Nanobody variants against a reactive intermediate/imine deaminase

The surface this nanobody covers is built mainly from two loop stretches of a reactive intermediate/imine deaminase from Actinomycetes. Both are rich in proline, alanine and glycine, and both carry aspartate, so they offer small nonpolar patches, accessible backbone and some negative charge. All structures and binding changes here are computed by a model rather than measured.

Target sequence: MPRQQISTDLAPSPAGPYSQAIAANGFLYTAGQTPHDPATGDTIGTTIEEQTAQTMKNLAAVLGAHGLNFSHVVKATVHLHHPGRDFAGFNAAYAEFVEAPYPARTTVGSFLGDFLVEIDVVAAIP

Starting nanobody: EVQLVESGGGLVQPGGSLRLSCAASGFTLNIYTWIGWVRRAPGKGEELVARTLASGVNTYYADSVKGRFTISADISKNTAYLQMNSLRVEDTAVYYCARGRKKRKDDFRFDIWGQGTLVTVSS

Co-folded model of the target and the binder:
């Protein structure tokens, strides 16, 4: 099956040689989404809760560009800049966007510079 | 409190080079930030010289400067640049740095402006 590029103005524009998402073989794979404003590139929010909410909104926009939502997500990969400090706040904000049965999830610490969270997902296309 | 401050303008002979700097304060340039340079020559309207994402992708140049000018950004210094080579008398203008806002593919505008820096090209 050919790969299909997914593109939307409702999530931050790609800042390098990558797509916001690629659909192939019945799955959609997103790039890492971040808590940046799609229009200006500004980081939205100063807390992990605010930044998680914006990151999840950007993911929702990418999923929505292919008619999907979080109920289609089968895997999430989460990078936290401060995993010890921010795990609980991240979970609380993330939980507002997902429902059972939850995606499989990896949550790890990563150096992100000046923002707190980055998330990519894999969704099943019905 | 949000500011863009240009520097590096001045008098230069035709064929010379200048590098303009644009220091951002009150907000952070990151790889998703749109930044551009606009110039106003005496007796003329505004001309978009160049714009880019600060990552270096989606770069536009006016035909009048293609091959001679280069827009760039150094995110670690929160600063954008315009390298101007092979300068001509018609490049004489006040150069403004600006931050872009793109809500949709057809809704792009500059929402933060610098005060400008004068470039004079003459012998």
């Amino acid at each position: 099956m050919p790969r299909q590029q997914i593109s939307t103005d409702l999530a931050p524009s790609p800042a390098g040689p990558y797509s916001q998402a690629i659909a192939a073989n019945g799955f959609l794979y997103t790039a890492g989404q971040t808590p940046h404003d799609p229009a200006t590139g500004d980081t939205i929010g100063t807390t992990i809760e605010e930044q998680t909410a914006q990151t999840m909104k950007n993911l929702a926009a990418v999923l929505g560009a292919h008619g999907l939502n979080f109920s289609h997500v089968v895997k999430a990969t989460v990078h936290l800049h401060h995993p010890g400090r921010d795990f609980a706040g991240f979970n609380a904000a993330y939980a507002e966007f997902v429902e059972a049965p939850y995606p499989a999830r990896t949550t790890v610490g990563s150096f992100l510079g000046d923002f707190l969270v980055e998330i990519d997902v894999v969704a099943a296309i019905p | 409190e949000v500011q863009l401050v240009e520097s590096g303008g001045g008098l230069v002979q035709p064929g010379g080079s200048l590098r303009l700097s644009c220091a951002a304060s009150g907000f952070t340039l990151n790889i998703y930030t749109w930044i551009g340079w606009v110039r106003r020559a005496p007796g003329k309207g505004e001309e978009l010289v160049a714009r880019t994402l600060a990552s270096g992708v989606n770069t536009y140049y006016a035909d009048s400067v293609k091959g001679r000018f280069t827009i760039s950004a150094d995110i670690s210094k929160n600063t954008a640049y315009l390298q101007m080579n092979s300068l001509r008398v018609e490049d004489t203008a006040v150069y403004y740095c600006a931050r872009g806002r793109k809500k949709r593919k057809d809704d792009f505008r500059f929402d933060i402006w610098g005060q400008g820096t004068l470039v004079t090209v003459s012998s």

Numbering runs sequentially along each chain and follows no antibody scheme. The target's first stretch spans D9 to Y18, and its second T34 to D42. The binder's CDR1 and CDR3 each reach both stretches, while CDR2 sits at target A15. Every replacement is in the binder, and each round is built on and compared with the template, meaning the best design so far.

1. V57A/R101K/K103L. In CDR2, V57 rests against target A15. In CDR3, R101 lies on target A39 and T40, and K103 grazes target D9. Following these replacements, the complex is predicted to be more stable, and this variant becomes the template. A57 and K101 keep their predecessors' contacts, while L103 brushes target A39. The contacts change too little to explain the gain, and no single replacement can take the credit.

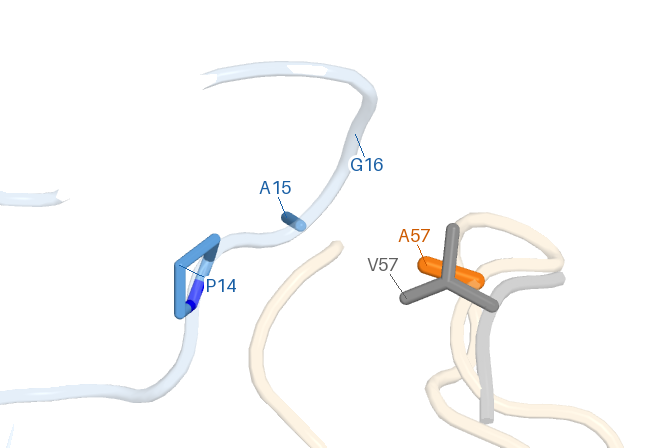
V57A, with the old side chain in gray, the new one in orange, and target P14, A15 and G16 in blue. Throughout, dashed lines are the polar contacts of just the one model drawn; the description keeps to bonds found in a majority of the models.

2. N30Q/I31L/R99Q/K105Y. In CDR1, N30 hydrogen-bonds to the backbone of target G41, and I31 leans on target A15. In CDR3, R99 forms a salt bridge with target D42, and the K105 backbone bonds to target D9. This binder is expected to bind far less avidly than the template. The model cannot place it reliably, so there are no new contacts to read. Glutamine cannot supply the charge that pairs with target D42, which is one plausible cause.

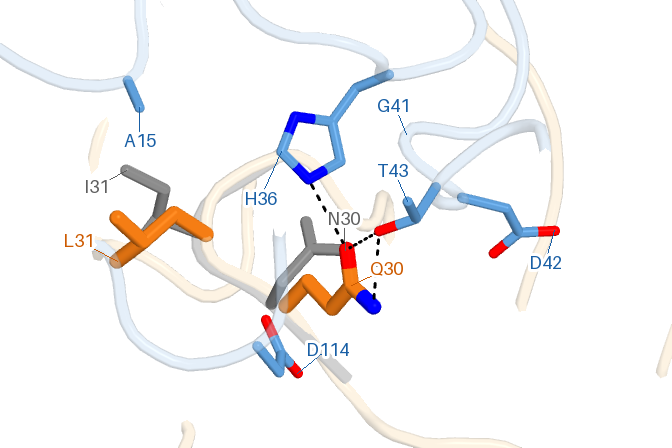
N30Q/I31L, shown with target A15, H36, G41 and D42.

3. T28K/A57V/K101R. T28 in CDR1 just reaches target D114, A57 sits against target A15, and K101 covers target A39 and T40. Predicted binding is down against the template, which stays in place. K28 gains a salt bridge to target D114, and the restored V57 and R101 keep the same partners. An added ion pair evidently does not guarantee a better design, perhaps because a peripheral one scarcely repays the cost of shedding water. The contacts do not show which replacement causes the decline.

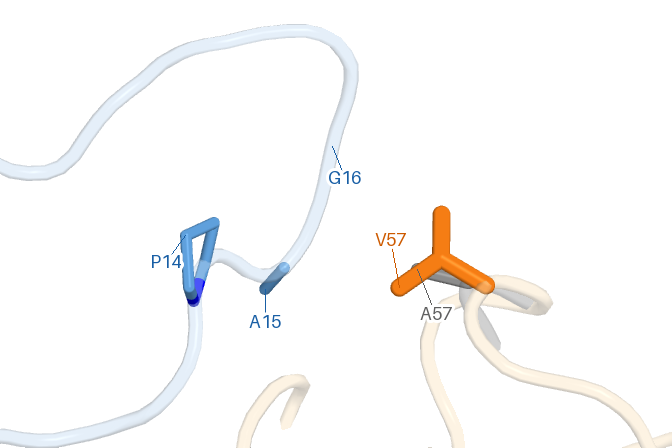
A57V beside target P14, A15 and G16.

4. Y32S/L53Y/K101Y. Y32 in CDR1 nestles against target P12, A15 and H36. L53 in CDR2 skims target S13 through A15, and K101 lies on target A39 and T40. With these replacements, the modelled binder holds the target much less firmly. No dependable arrangement emerges. Serine is probably too small to span both target loops as tyrosine does, though the bulky new rings at 53 and 101 may also interfere.

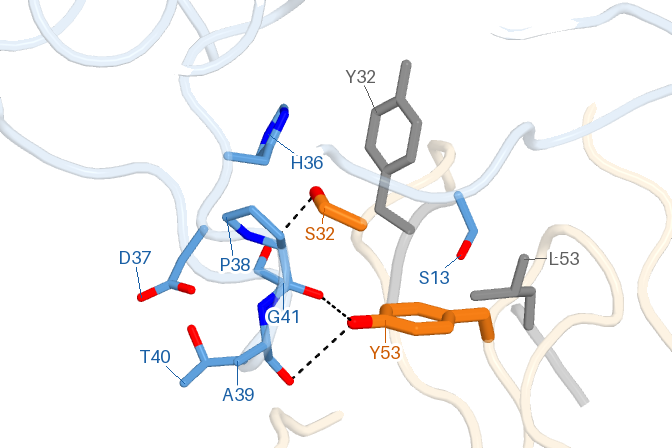
Y32S/L53Y, shown with target S13 and H36 through G41.

5. F27R/T28K/N30Y/Y32T. All lie in CDR1, where F27 and T28 lightly touch target D42 and D114, respectively. N30 bonds to the backbone of target G41, and Y32 contacts target P12, A15 and H36. Following this set, the computed complex is far less stable. The binder's position is uncertain. A likely reason is that the set disturbs a short polar contact and the neighboring aromatic packing at once.

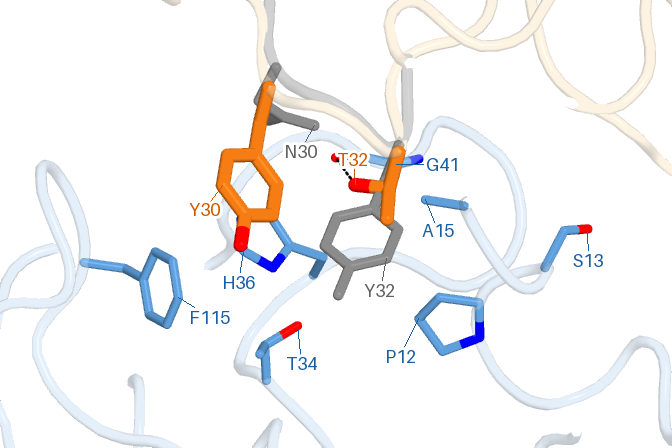
Y32T/N30Y among target P12, A15, H36 and G41.

6. N30S/I31R/K101R. N30 supplies the hydrogen bond to target G41, I31 rests on target A15, and K101 lies against target A39 and T40. By prediction, this binder should bind more avidly than the template, and it takes over that role. S30 keeps the backbone bond, while R31 and R101 pack where the old residues did. Serine can stand in for asparagine as a small hydrogen-bonding group, and arginine's carbon stem can cover a methyl group. That may explain why the set is tolerated, but the source of the gain is unclear.

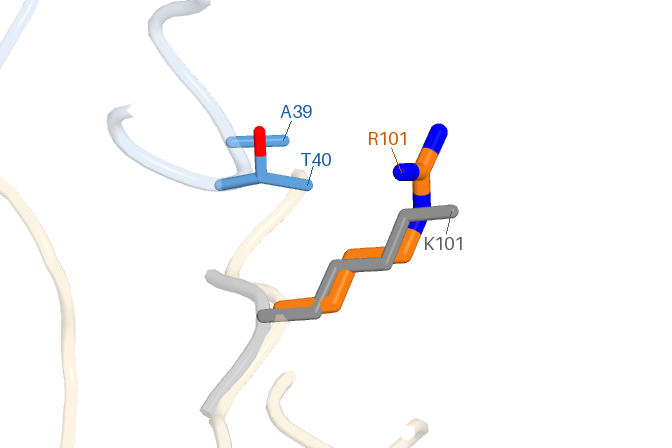
K101R next to target A39 and T40.

7. R31N/T33D/K102E. R31 contacts target A15, and T33 in CDR1 grazes target T40 and G41. K102 in CDR3 pairs backbone to backbone with target A39. Computed binding is sharply down relative to the template. The model finds no convincing way to seat the binder. Charge is a reasonable suspect, since the set removes two positive side chains and adds two negative ones opposite a surface bearing target D9 and D42.

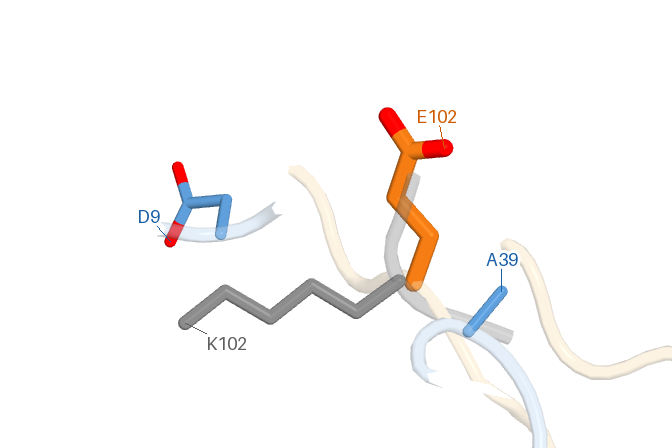
K102E, laid onto the template's pose, with target D9 and A39.

8. R31L/Y32N/L53Q/D111L. R31 lies on target A15, and Y32 on target P12, A15 and H36. L53 skirts target S13 through A15, and D111 in CDR3 only just meets target T40. With these changes, the binder is predicted to hold the target far less firmly. Its placement is too uncertain to assign contacts. As in round 4, losing the tyrosine ring could be responsible, although position 53 also changes in both rounds.

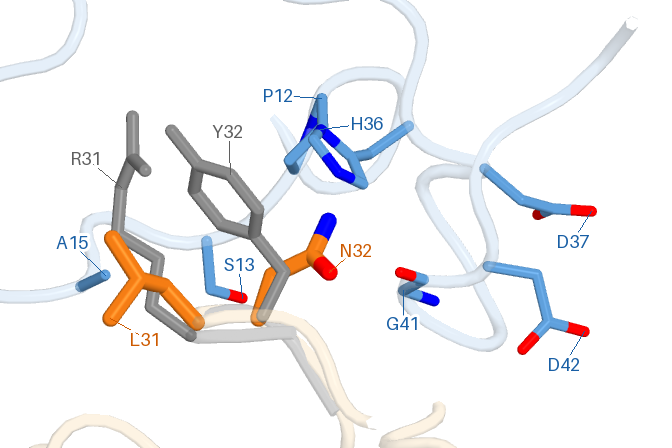
Y32N/R31L, laid onto the template's pose, with target P12, A15 and H36.

9. T33H/G100N/K102V. T33 brushes target T40 and G41, G100 in CDR3 brushes target A39 and T40, and K102 makes the backbone bond with target A39. Following the replacements, the modelled complex is much less stable. No trustworthy binding geometry results. Valine has the backbone atoms for that bond, but its branching and lack of charge may suit the loop poorly. Histidine could also crowd the target near G41.

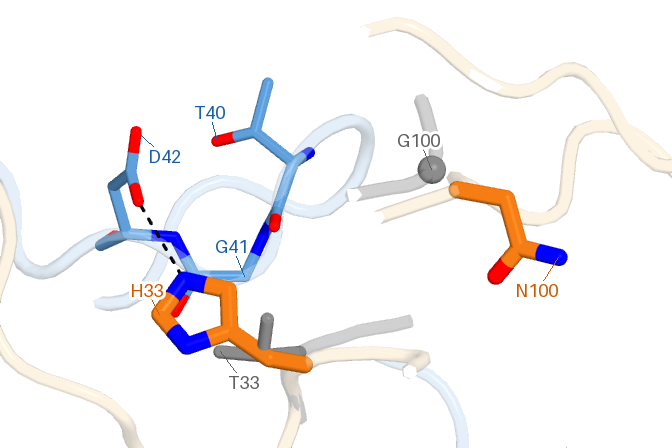
T33H/G100N alongside target T40, G41 and D42.

10. S30N/R31I/G100L/R109S. S30 bonds to the backbone of target G41, and R31 rests on target A15. G100 has glancing contact with target A39 and T40, while R109 in CDR3 has no consistent target partner. This binder is expected to bind more avidly than the template and is carried forward in its place. The restored N30 and I31 keep the same contacts, L100 grazes target A39, and S109 also lacks a steady partner. Binder R99 stops packing against target T40 but keeps its salt bridge. These contacts do not account for the improvement, which might come from a change in the shape or flexibility of CDR3.

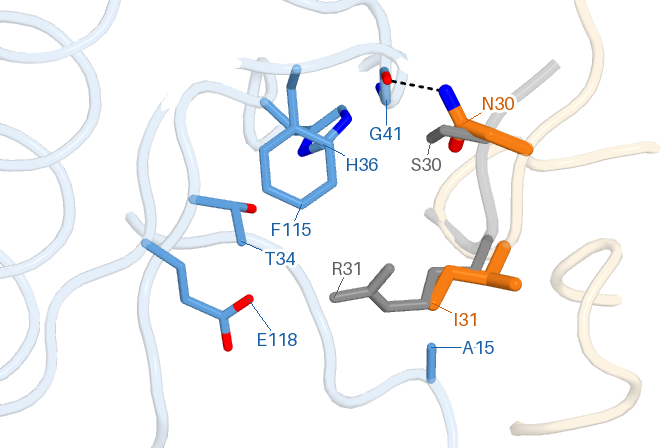
R31I/S30N, shown with target A15, T34, H36 and G41.

11. L29F/K102R/L103K/F108I. In the current template, K102 has a salt bridge with target D9 as well as its backbone bond with target A39, and L103 skims target D9. Neither L29 in CDR1 nor F108 in CDR3 steadily touches the target. Predicted binding is far down against the template. Yet R102 keeps the lysine's interactions and adds a hydrogen bond to target S13, while K103 still skims target D9. Binder Y32 gains contact with target G41, and binder N58 bonds to the backbone of target P14. Nothing here explains the loss. F29 and I108 remain off the interface but might alter how the loops are supported.

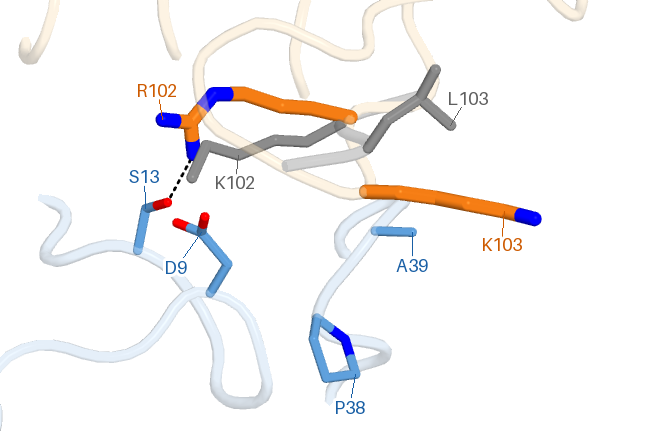
K102R/L103K near target D9, S13, P38 and A39.

12. S55N/K102R/R104L. S55 in CDR2 both presses against target A15 and bonds to its backbone. K102 engages target D9 and A39, and R104 in CDR3 lightly touches target D9. With this set, the modelled binder holds the target much less firmly. N55 keeps the hydrogen bond but loses the packing. R102 retains the lysine's interactions and adds bonds to target S13 and the backbone of target D9, A11 and P38. Both R102 and L104 lie against target D9. Binder L53 settles onto target A15, while binder R101 loses its packing on target T40. Possibly the extra bonds come at the expense of close fit elsewhere.

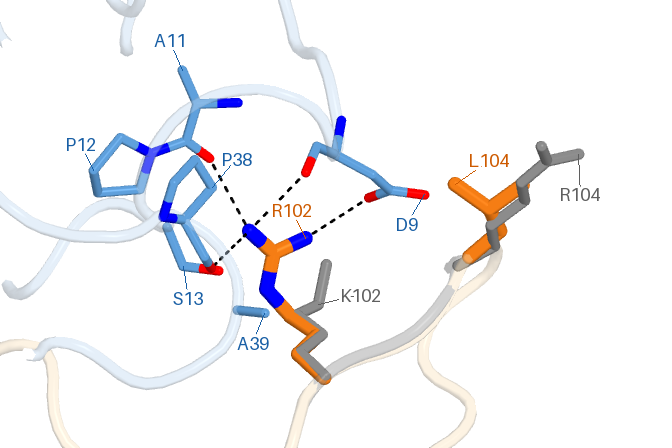
K102R/R104L with target D9, A11, S13, P38 and A39.

13. Y32H/T33Q/R101Y/D111T. Y32 spans target P12, A15 and H36, R101 covers target A39 and T40, and both T33 and D111 graze target T40. Following these replacements, the complex is predicted to be far less stable. H32 keeps only target H36, Y101 keeps only target T40, and T111 has no lasting contact. Q33 rests on target G41 and bonds to target D42, and binder K102 gains a bond to target S13. The new polar contacts apparently cannot make up for the lost nonpolar packing.

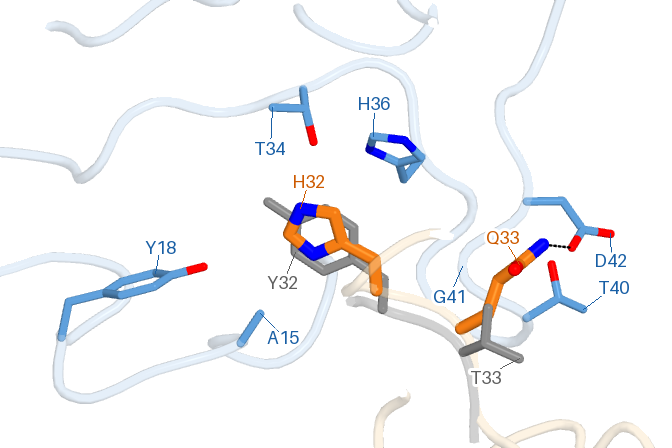
Y32H/T33Q among target A15, H36, T40, G41 and D42.

14. N30R/I31H/L100P. N30 bonds to the backbone of target G41, I31 leans on target A15, and L100 just reaches target A39. Computed binding is steeply down compared with the template. The model settles on no reliable complex. Arginine may be too long for the space at position 30, and proline could distort CDR3 just ahead of the residues that meet target A39.

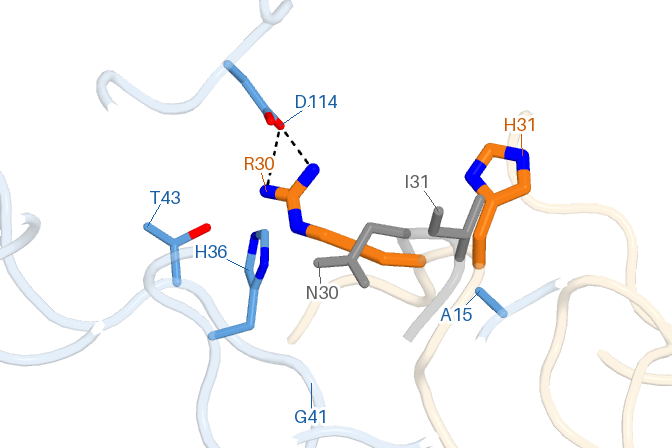
N30R/I31H, shown with target A15, H36 and G41.

15. N30H/Y32Q/D111T. N30 makes the bond to target G41, Y32 lies across target P12, A15 and H36, and D111 brushes target T40. With these replacements, the binder is expected to hold the target far less firmly, so the template stands. The new contacts cannot be read with confidence. Glutamine lacks tyrosine's broad, flat face and histidine is bulkier than asparagine, so a poorer CDR1 fit is a plausible cause.

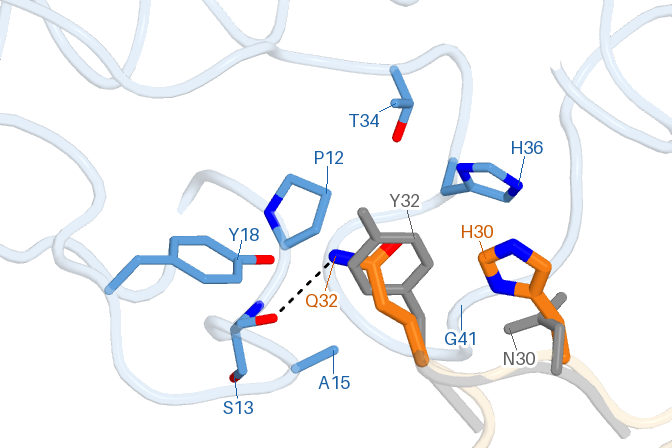
Y32Q/N30H with target P12, A15, H36 and G41.

The best design overall is the template from round 10, which differs from the start by V57A/G100L/K103L/R109S. Its predicted binding is far better than the starting nanobody's, though the modelled interface is only moderately confident.

Final nanobody: EVQLVESGGGLVQPGGSLRLSCAASGFTLNIYTWIGWVRRAPGKGEELVARTLASGANTYYADSVKGRFTISADISKNTAYLQMNSLRVEDTAVYYCARLRKLRKDDFSFDIWGQGTLVTVSS

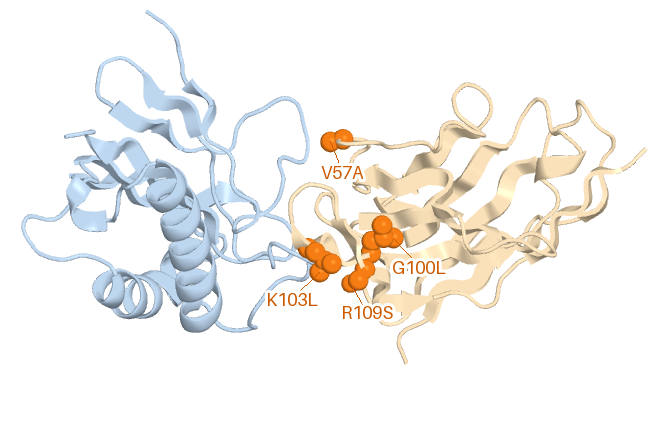
The whole final complex, with the target in pale blue, the binder in pale orange and the side chains that differ from the start as orange spheres.

The predictions favor a binder that fits closely over the target's small loop residues, bonds to their backbone and meets the aspartates with positive charge. Because every round changes several residues, the preference at any one position is an inference. The most consistent is tyrosine at binder position 32, bridging target P12, A15 and H36, since every variant without it fares far worse. Position 30 suits a small hydrogen-bonding residue, asparagine or serine, facing target G41. Around target A15, the favored binders have isoleucine or arginine at 31, serine at 55 and alanine at 57.

In CDR3, the predictions favor arginine at 99 for target D42, arginine or lysine at 101 across target A39 and T40, and lysine at 102 for target D9. The loop's shape should let the backbone at 102 and 105 reach target A39 and D9, respectively. The predictions lean against larger residues at binder positions 30 and 33, and against new acidic side chains facing this site. Arginine at 102 also deserves caution: it adds hydrogen bonds, yet appears only in variants predicted to bind far more weakly.